Scientist: The target is large ribosomal subunit protein uL22: MANGHRSQIKRERNAVKDTRPSAKLSYARVSVQKACFVLDAIRGKSLDEALAIVMYNPRYASSIIEKLLKSAAANAENNNGMDPSKLYVEECYANKGPTMKRVHPRAQGRAYRIEKRMSHITVVLNER

The starting nanobody is: EVKLVESGGGLVQPGGSLRLSCAASGGISNFRLSGWYRQTPGKQRDLVADIYWYGLPKYGDSVKGRFTISRDNTKNTVYLQMNSLKPEDTAVYYCARSLRMAESGRPENYDYWGQGTQVTVSS

Predicted structure:
Amino acid sequence: MANGHRSQIKRERNAVKDTRPSAKLSYARVSVQKACFVLDAIRGKSLDEALAIVMYNPRYASSIIEKLLKSAAANAENNNGMDPSKLYVEECYANKGPTMKRVHPRAQGRAYRIEKRMSHITVVLNER
Amino acid sequence: EVKLVESGGGLVQPGGSLRLSCAASGGISNFRLSGWYRQTPGKQRDLVADIYWYGLPKYGDSVKGRFTISRDNTKNTVYLQMNSLKPEDTAVYYCARSLRMAESGRPENYDYWGQGTQVTVSS
């Protein structure tokens, strides 16, 4: 008797998962450290302010995050019916991705290593 | 003083195309929202299309898929490409622009308006 009711409540809670508009880029060619530097500047800012920050910043990470912000804004309007003028950056984060390593052997001594770090970047918007 | 100048209106046959342009003068170029509204006699101005400075557009239902709004920041100009024109598209088309981030699709949110350009679609 009670098991069916409790199971329905859990399914209803799972069905009402996070529907906030967002955008993610996996395997971005930027380190977590560089991505987080830009994300920290825009966290909590209005969409207008966040876009101004990243669009006038010449860093490569800013160009990536600019594209994510635009994509999340489009999702907010198209999928959630939200007003873009009320949007703000509610969450944003970067997770470490794989590291690409290259080894260049030399006749003597240690080879010089080149590492290409990647990250997985997410931005989440909401209305304020 | 900011002035908005529309061009590109005229008479066209059904199924034809027109491209409207709206240039802004007066030294102001940081518009946050720009768009096109149209009005027929006895009716209110209806949204045709508007676009935020970062490129997110909104279209009226009757023109979606046929009209395309775009911006050229270097010329401080907003464009409306109108394809597959129908007689019901006949109206005066107004350029509207705002310096404020405001909700799109609402005529009361625009700071500047052009004088309008006539578009007539008749067989």
């Amino acid at each position: 008797m009670a098991n069916g009711h409790r199971s329905q409540i859990k399914r209803e809670r799972n069905a009402v998962k996070d529907t906030r508009p967002s955008a993610k880029l996996s395997y971005a060619r930027v380190s977590v450290q560089k991505a987080c530097f830009v994300l920290d500047a825009i966290r909590g800012k209005s969409l207008d302010e966040a876009l101004a920050i990243v669009m006038y910043n010449p860093r490569y990470a800013s160009s990536i995050i600019e594209k994510l912000l635009k994509s999340a804004a489009a999702n907010a309007e198209n999928n959630n019916g939200m007003d873009p003028s009320k949007l703000y950056v509610e969450e944003c984060y970067a997770n470490k991705g794989p590291t690409m390593k290259r080894v260049h052997p030399r006749a003597q001594g240690r080879a010089y290593r080149i590492e290409k770090r990647m990250s997985h970047i997410t931005v989440v918007l909401n209305e304020r | 003083e900011v002035k908005l100048v529309e061009s590109g209106g005229g008479l066209v046959q059904p199924g034809g195309s027109l491209r409207l342009s709206c240039a802004a003068s007066g030294g102001i170029s940081n518009f946050r929202l720009s768009g096109w509204y149209r009005q027929t006699p006895g009716k209110q101005r209806d949204l045709v299309a508007d676009i935020y400075w970062y490129g997110l557009p909104k279209y009226g239902d009757s023109v979606k898929g046929r009209f395309t709004i775009s911006r050229d920041n270097t010329k401080n100009t907003v464009y409306l490409q109108m394809n597959s024109l129908k007689p019901e598209d006949t109206a005066v088309y107004y350029c509207a622009r705002s310096l404020r981030m405001a909700e799109s699709g609402r005529p009361e949110n625009y700071d500047y308006w052009g004088q309008g350009t006539q578009v007539t679609v008749s067989s």

Colleague: Every structure and effect here is predicted, with no binding measurements involved.

Scientist: Numbering each chain sequentially, the first step is R32Y in the binder's CDR1, where R32 forms a salt bridge with target D48. What happens?

Colleague: The swap is strongly disfavored by the calculation, and no reliable binding pose emerges. Tyrosine is uncharged, so losing the attraction to D48 is a likely cause.

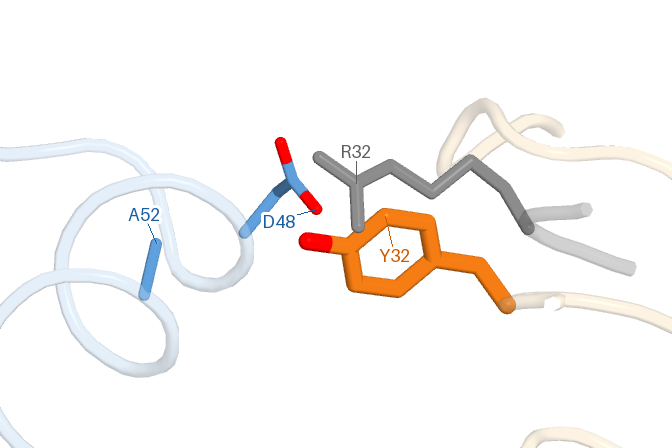
R32Y beside target D48 and A52, with the old side chain gray, the new one orange and target residues blue. Dashes in these pictures mark polar contacts in a single prediction; the text counts only contacts that most of the models share.

Scientist: In CDR2, Y54 rests against target L51. What does Y54R do?

Colleague: It is predicted to weaken binding greatly, leaving the nanobody's placement uncertain. A charged side chain probably makes a poor partner for that nonpolar leucine.

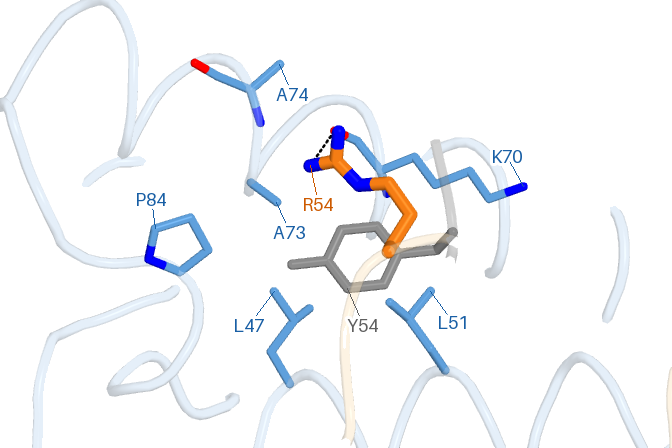
Y54R near target L47, L51 and K70.

Scientist: Next come Y54F, L56V and K58L together. Y54 meets target L51, L56 lies against target A74 and P84, and K58 grazes target E77.

Colleague: This variant is far inferior by the score and has no dependable pose. Valine may be too short to replace leucine, and K58L removes a charge near an acidic residue, but the blame can't be divided.

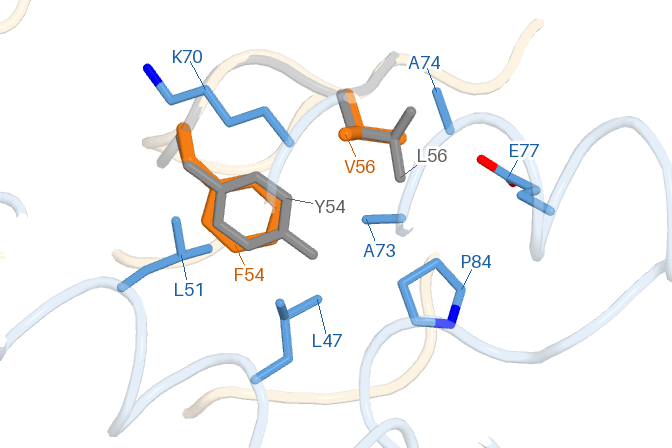
Y54F and L56V overlaid on the starting pose, near target L51, A74 and P84.

Scientist: And L56T alone, at that same contact with target A74 and P84?

Colleague: It is predicted to bind much more weakly, so the starting design remains the baseline. The new contacts are uncertain, but threonine is shorter and more polar than leucine, and plausibly covers this nonpolar patch poorly.

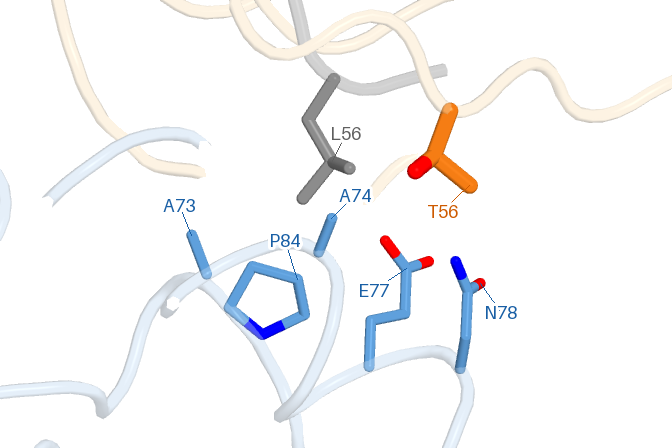
L56T near target A73, A74 and P84.

Scientist: Now Y54F, against target L51, joins M101F and E103S in CDR3. M101 touches target D48 and S85. E103 presses against target D83, which shares its negative charge, and has a backbone hydrogen bond with target S85.

Colleague: The combination is favored by the calculation, and all three swaps enter the baseline. F54 contacts target L47 as well as L51, while F101 adds target P84 to its neighbors. S103 keeps the backbone bond and hydrogen-bonds to D83. Relief of charge repulsion and broader packing could both contribute, though no swap is tested alone.

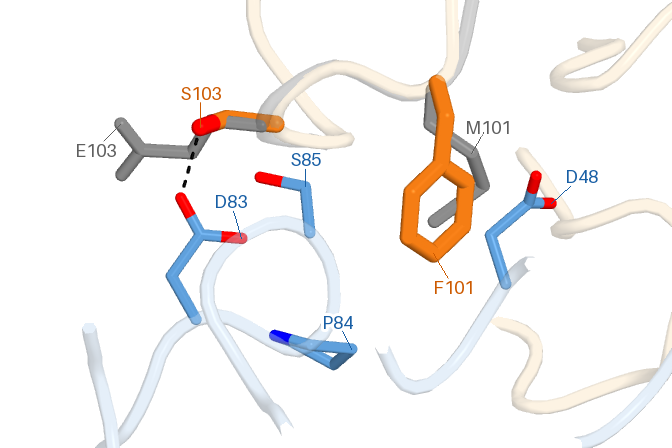
M101F and E103S with target D48, D83, P84 and S85.

Scientist: What about R32S, L56K and S103H? In this baseline, R32 pairs with target D48, L56 covers target A73, A74 and P84, and S103 bonds to target D83 and S85.

Colleague: Together they are predicted to weaken binding sharply, with no convincing arrangement of the complex. Losing the salt bridge, putting charge on a nonpolar patch and crowding the serine's site are all possible causes.

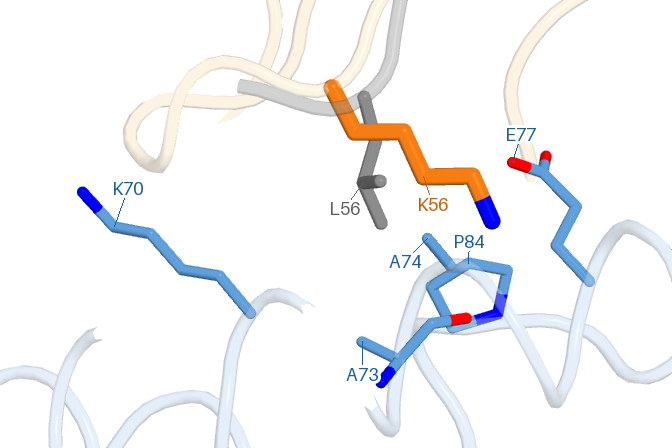
L56K overlaid on the baseline pose, near target A73, A74 and P84.

Scientist: The next step is F54R, replacing the ring that touches target L47 and L51.

Colleague: That is heavily disfavored by the calculation, and the binder can't be placed reliably. Arginine fares badly in place of either tyrosine or phenylalanine, suggesting that these leucines prefer a hydrophobic neighbor.

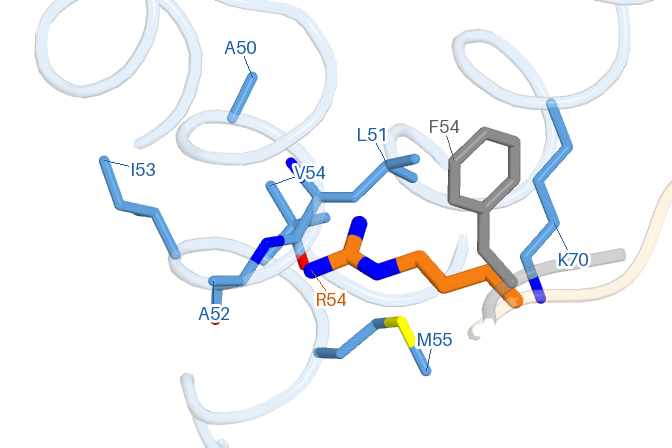
F54R overlaid on the baseline pose, near target L51, M55 and K70.

Scientist: How does R32K fare, at the salt bridge to target D48?

Colleague: It is predicted to bind more tightly and becomes the baseline. K32 retains the salt bridge and also nestles against D48. Since the charge is unchanged, lysine's slimmer end may simply fit better.

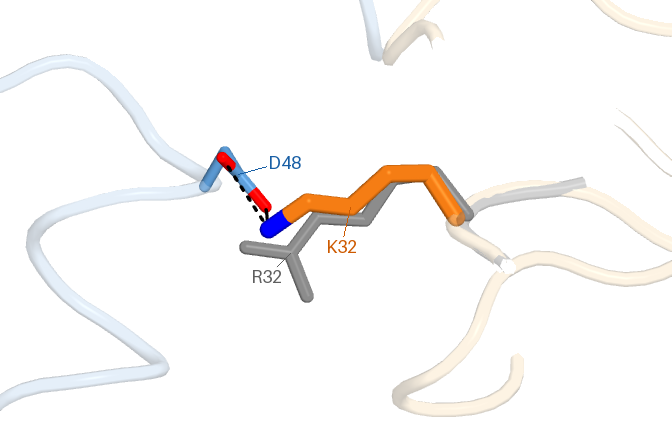
R32K beside target D48.

Scientist: Then come Y52L, W53S and F101L. Y52 leans on target P84. W53 hydrogen-bonds to target D48 and covers target L51, A52 and M55, while F101 meets target D48, P84 and S85.

Colleague: By the score, this design is far inferior, and it lacks a trustworthy pose. Removing three aromatic side chains probably strips away much of the packing surface, though their separate costs are unknown.

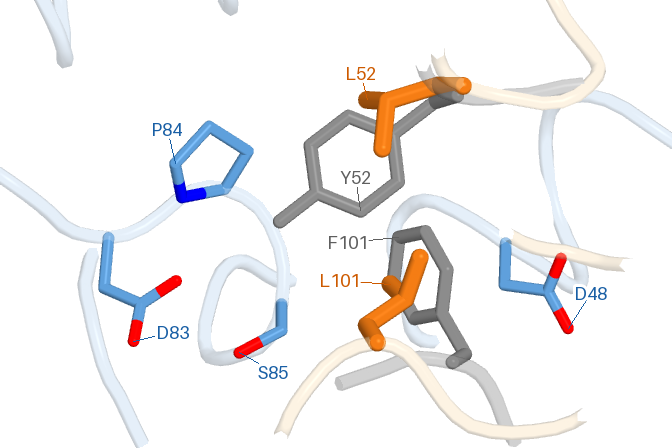
F101L and Y52L overlaid on the baseline pose, near target D48, P84 and S85.

Scientist: What does K32N do, given that K32 both touches target D48 and pairs with its charge?

Colleague: It is predicted to weaken binding greatly. N32 only brushes D48, and the salt bridge is gone. Alongside the tyrosine result, this suggests the position needs a positive charge and that polarity alone won't do.

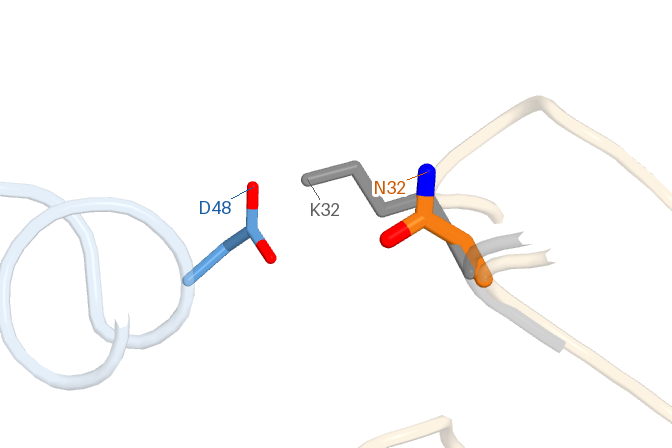
K32N beside target D48.

Scientist: In CDR3, A102 makes only glancing contact with target S85. What about A102H?

Colleague: It is strongly disfavored by the calculation. H102 still hardly reaches S85, while binder K32 loses its packing against target D48 and binder S103 loses a hydrogen bond to S85. The bulkier residue may shift the loop and disturb contacts beyond its own.

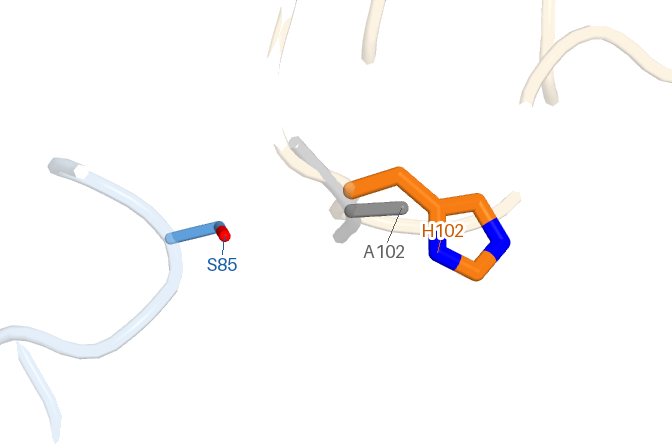
A102H beside target S85.

Scientist: Next are K32N, Y52W and W53L. K32 pairs with target D48, Y52 touches target P84, and W53 bonds to D48 while lying across target L51, A52 and M55.

Colleague: The variant is predicted to bind far more weakly, and its pose is unresolved. K32N is already costly alone, so this says little about the other swaps, although leucine cannot supply tryptophan's side-chain hydrogen bond.

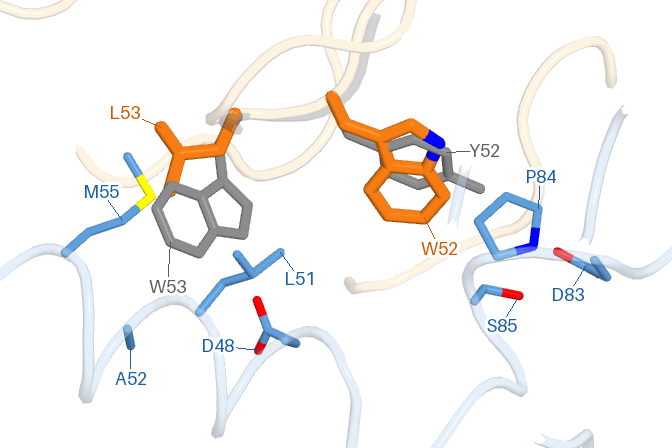
Y52W and W53L overlaid on the baseline pose, near target D48, L51, M55 and P84.

Scientist: What about L99E, S104R and N109S in CDR3? None of the old residues has a consistent contact with the target.

Colleague: The set is predicted to strengthen binding, and all three join the baseline. R104 forms a salt bridge with target E77, while E99 and S109 make no lasting contact. Elsewhere, binder F54 gains packing against target K70, and binder L56 loses its packing against target P84. The new charge pair is a plausible explanation, but indirect effects of the other swaps can't be excluded.

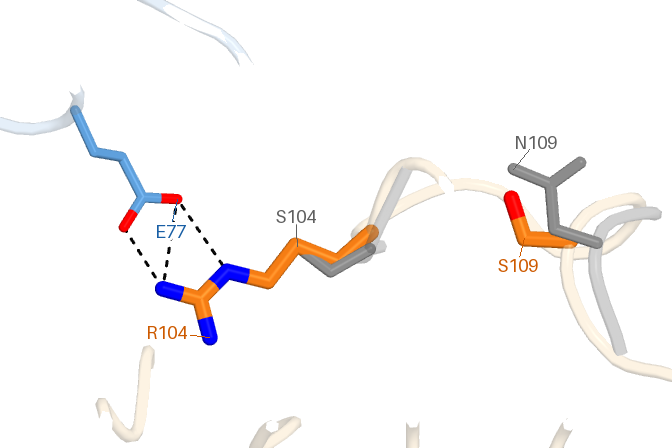
S104R and N109S with target E77.

Scientist: Back in CDR2, Y52 rests on target P84. How does Y52R do?

Colleague: It is far inferior by the score, with no credible pose to inspect. Aromatic rings often stack well against proline, and a flexible, charged arginine probably can't reproduce that fit.

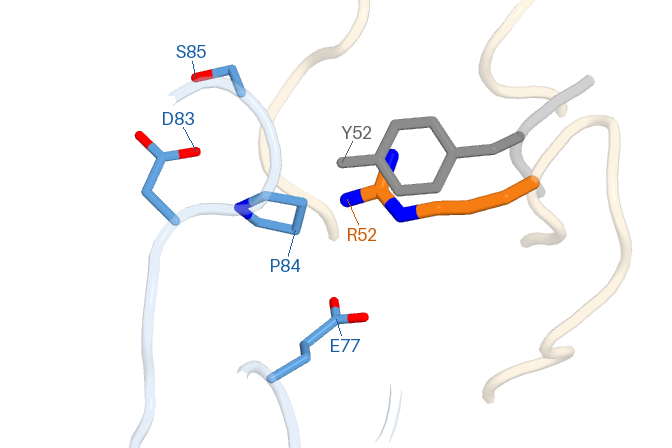
Y52R near target E77, D83 and P84.

Scientist: And R104K, where R104 has the salt bridge to target E77?

Colleague: The two are about level by the score, so the baseline keeps R104. K104 preserves the salt bridge. Binder L56 regains target P84, while binder F54 loses its packing and backbone hydrogen bond with target K70. Those changes may offset each other, and either positive residue seems to serve.

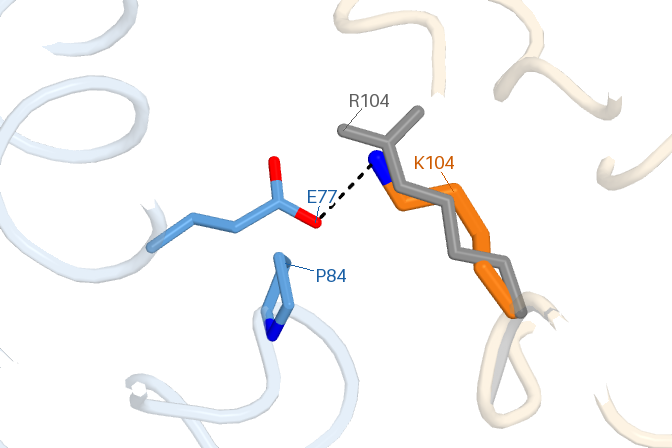
R104K with target E77 and P84.

Scientist: Which design comes out best overall?

Colleague: The one carrying R32K, Y54F, L99E, M101F, E103S, S104R and N109S. It is predicted to bind far more tightly than the start, with a confidently modelled interface.

Its sequence is: EVKLVESGGGLVQPGGSLRLSCAASGGISNFKLSGWYRQTPGKQRDLVADIYWFGLPKYGDSVKGRFTISRDNTKNTVYLQMNSLKPEDTAVYYCARSERFASRGRPESYDYWGQGTQVTVSS

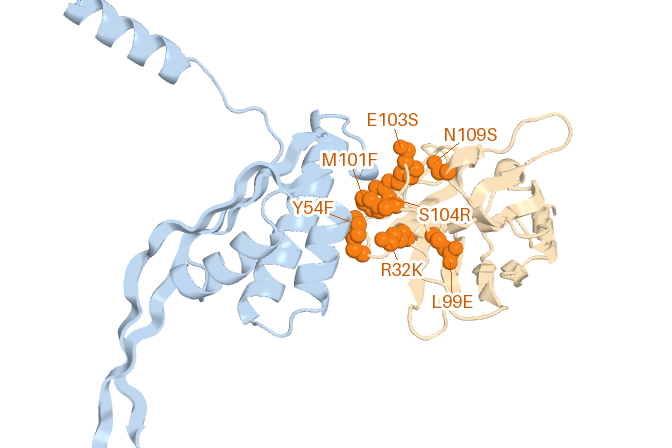
The final complex, with the target pale blue, the binder pale orange and side chains that differ from the start as orange spheres.

Scientist: So what does this target want from a binder?

Colleague: The predictions favor a hydrophobic center with positive charges facing the target's acidic residues. In CDR2, W53 and F54 cover the target's helical surface around L51 and M55, with hydrogen bonds to target D48 and K70 respectively. Binder Y52 sets a ring against target P84, and binder L56 supplies a nonpolar partner for target A73 and A74.

Target D48 is best served by a positive residue at binder position 32, with lysine ahead of arginine. Target E77 pairs with binder K58 and with either arginine or lysine at 104. Around target D83 to S85, the favored design has an aromatic residue at 101 and a small, neutral hydrogen-bonding one at 103, though these are supported only as part of a group.

The predictions argue against neutralizing binder position 32, placing arginine at 52 or 54, making 56 shorter and polar, enlarging 102 to histidine, or removing several interface rings at once.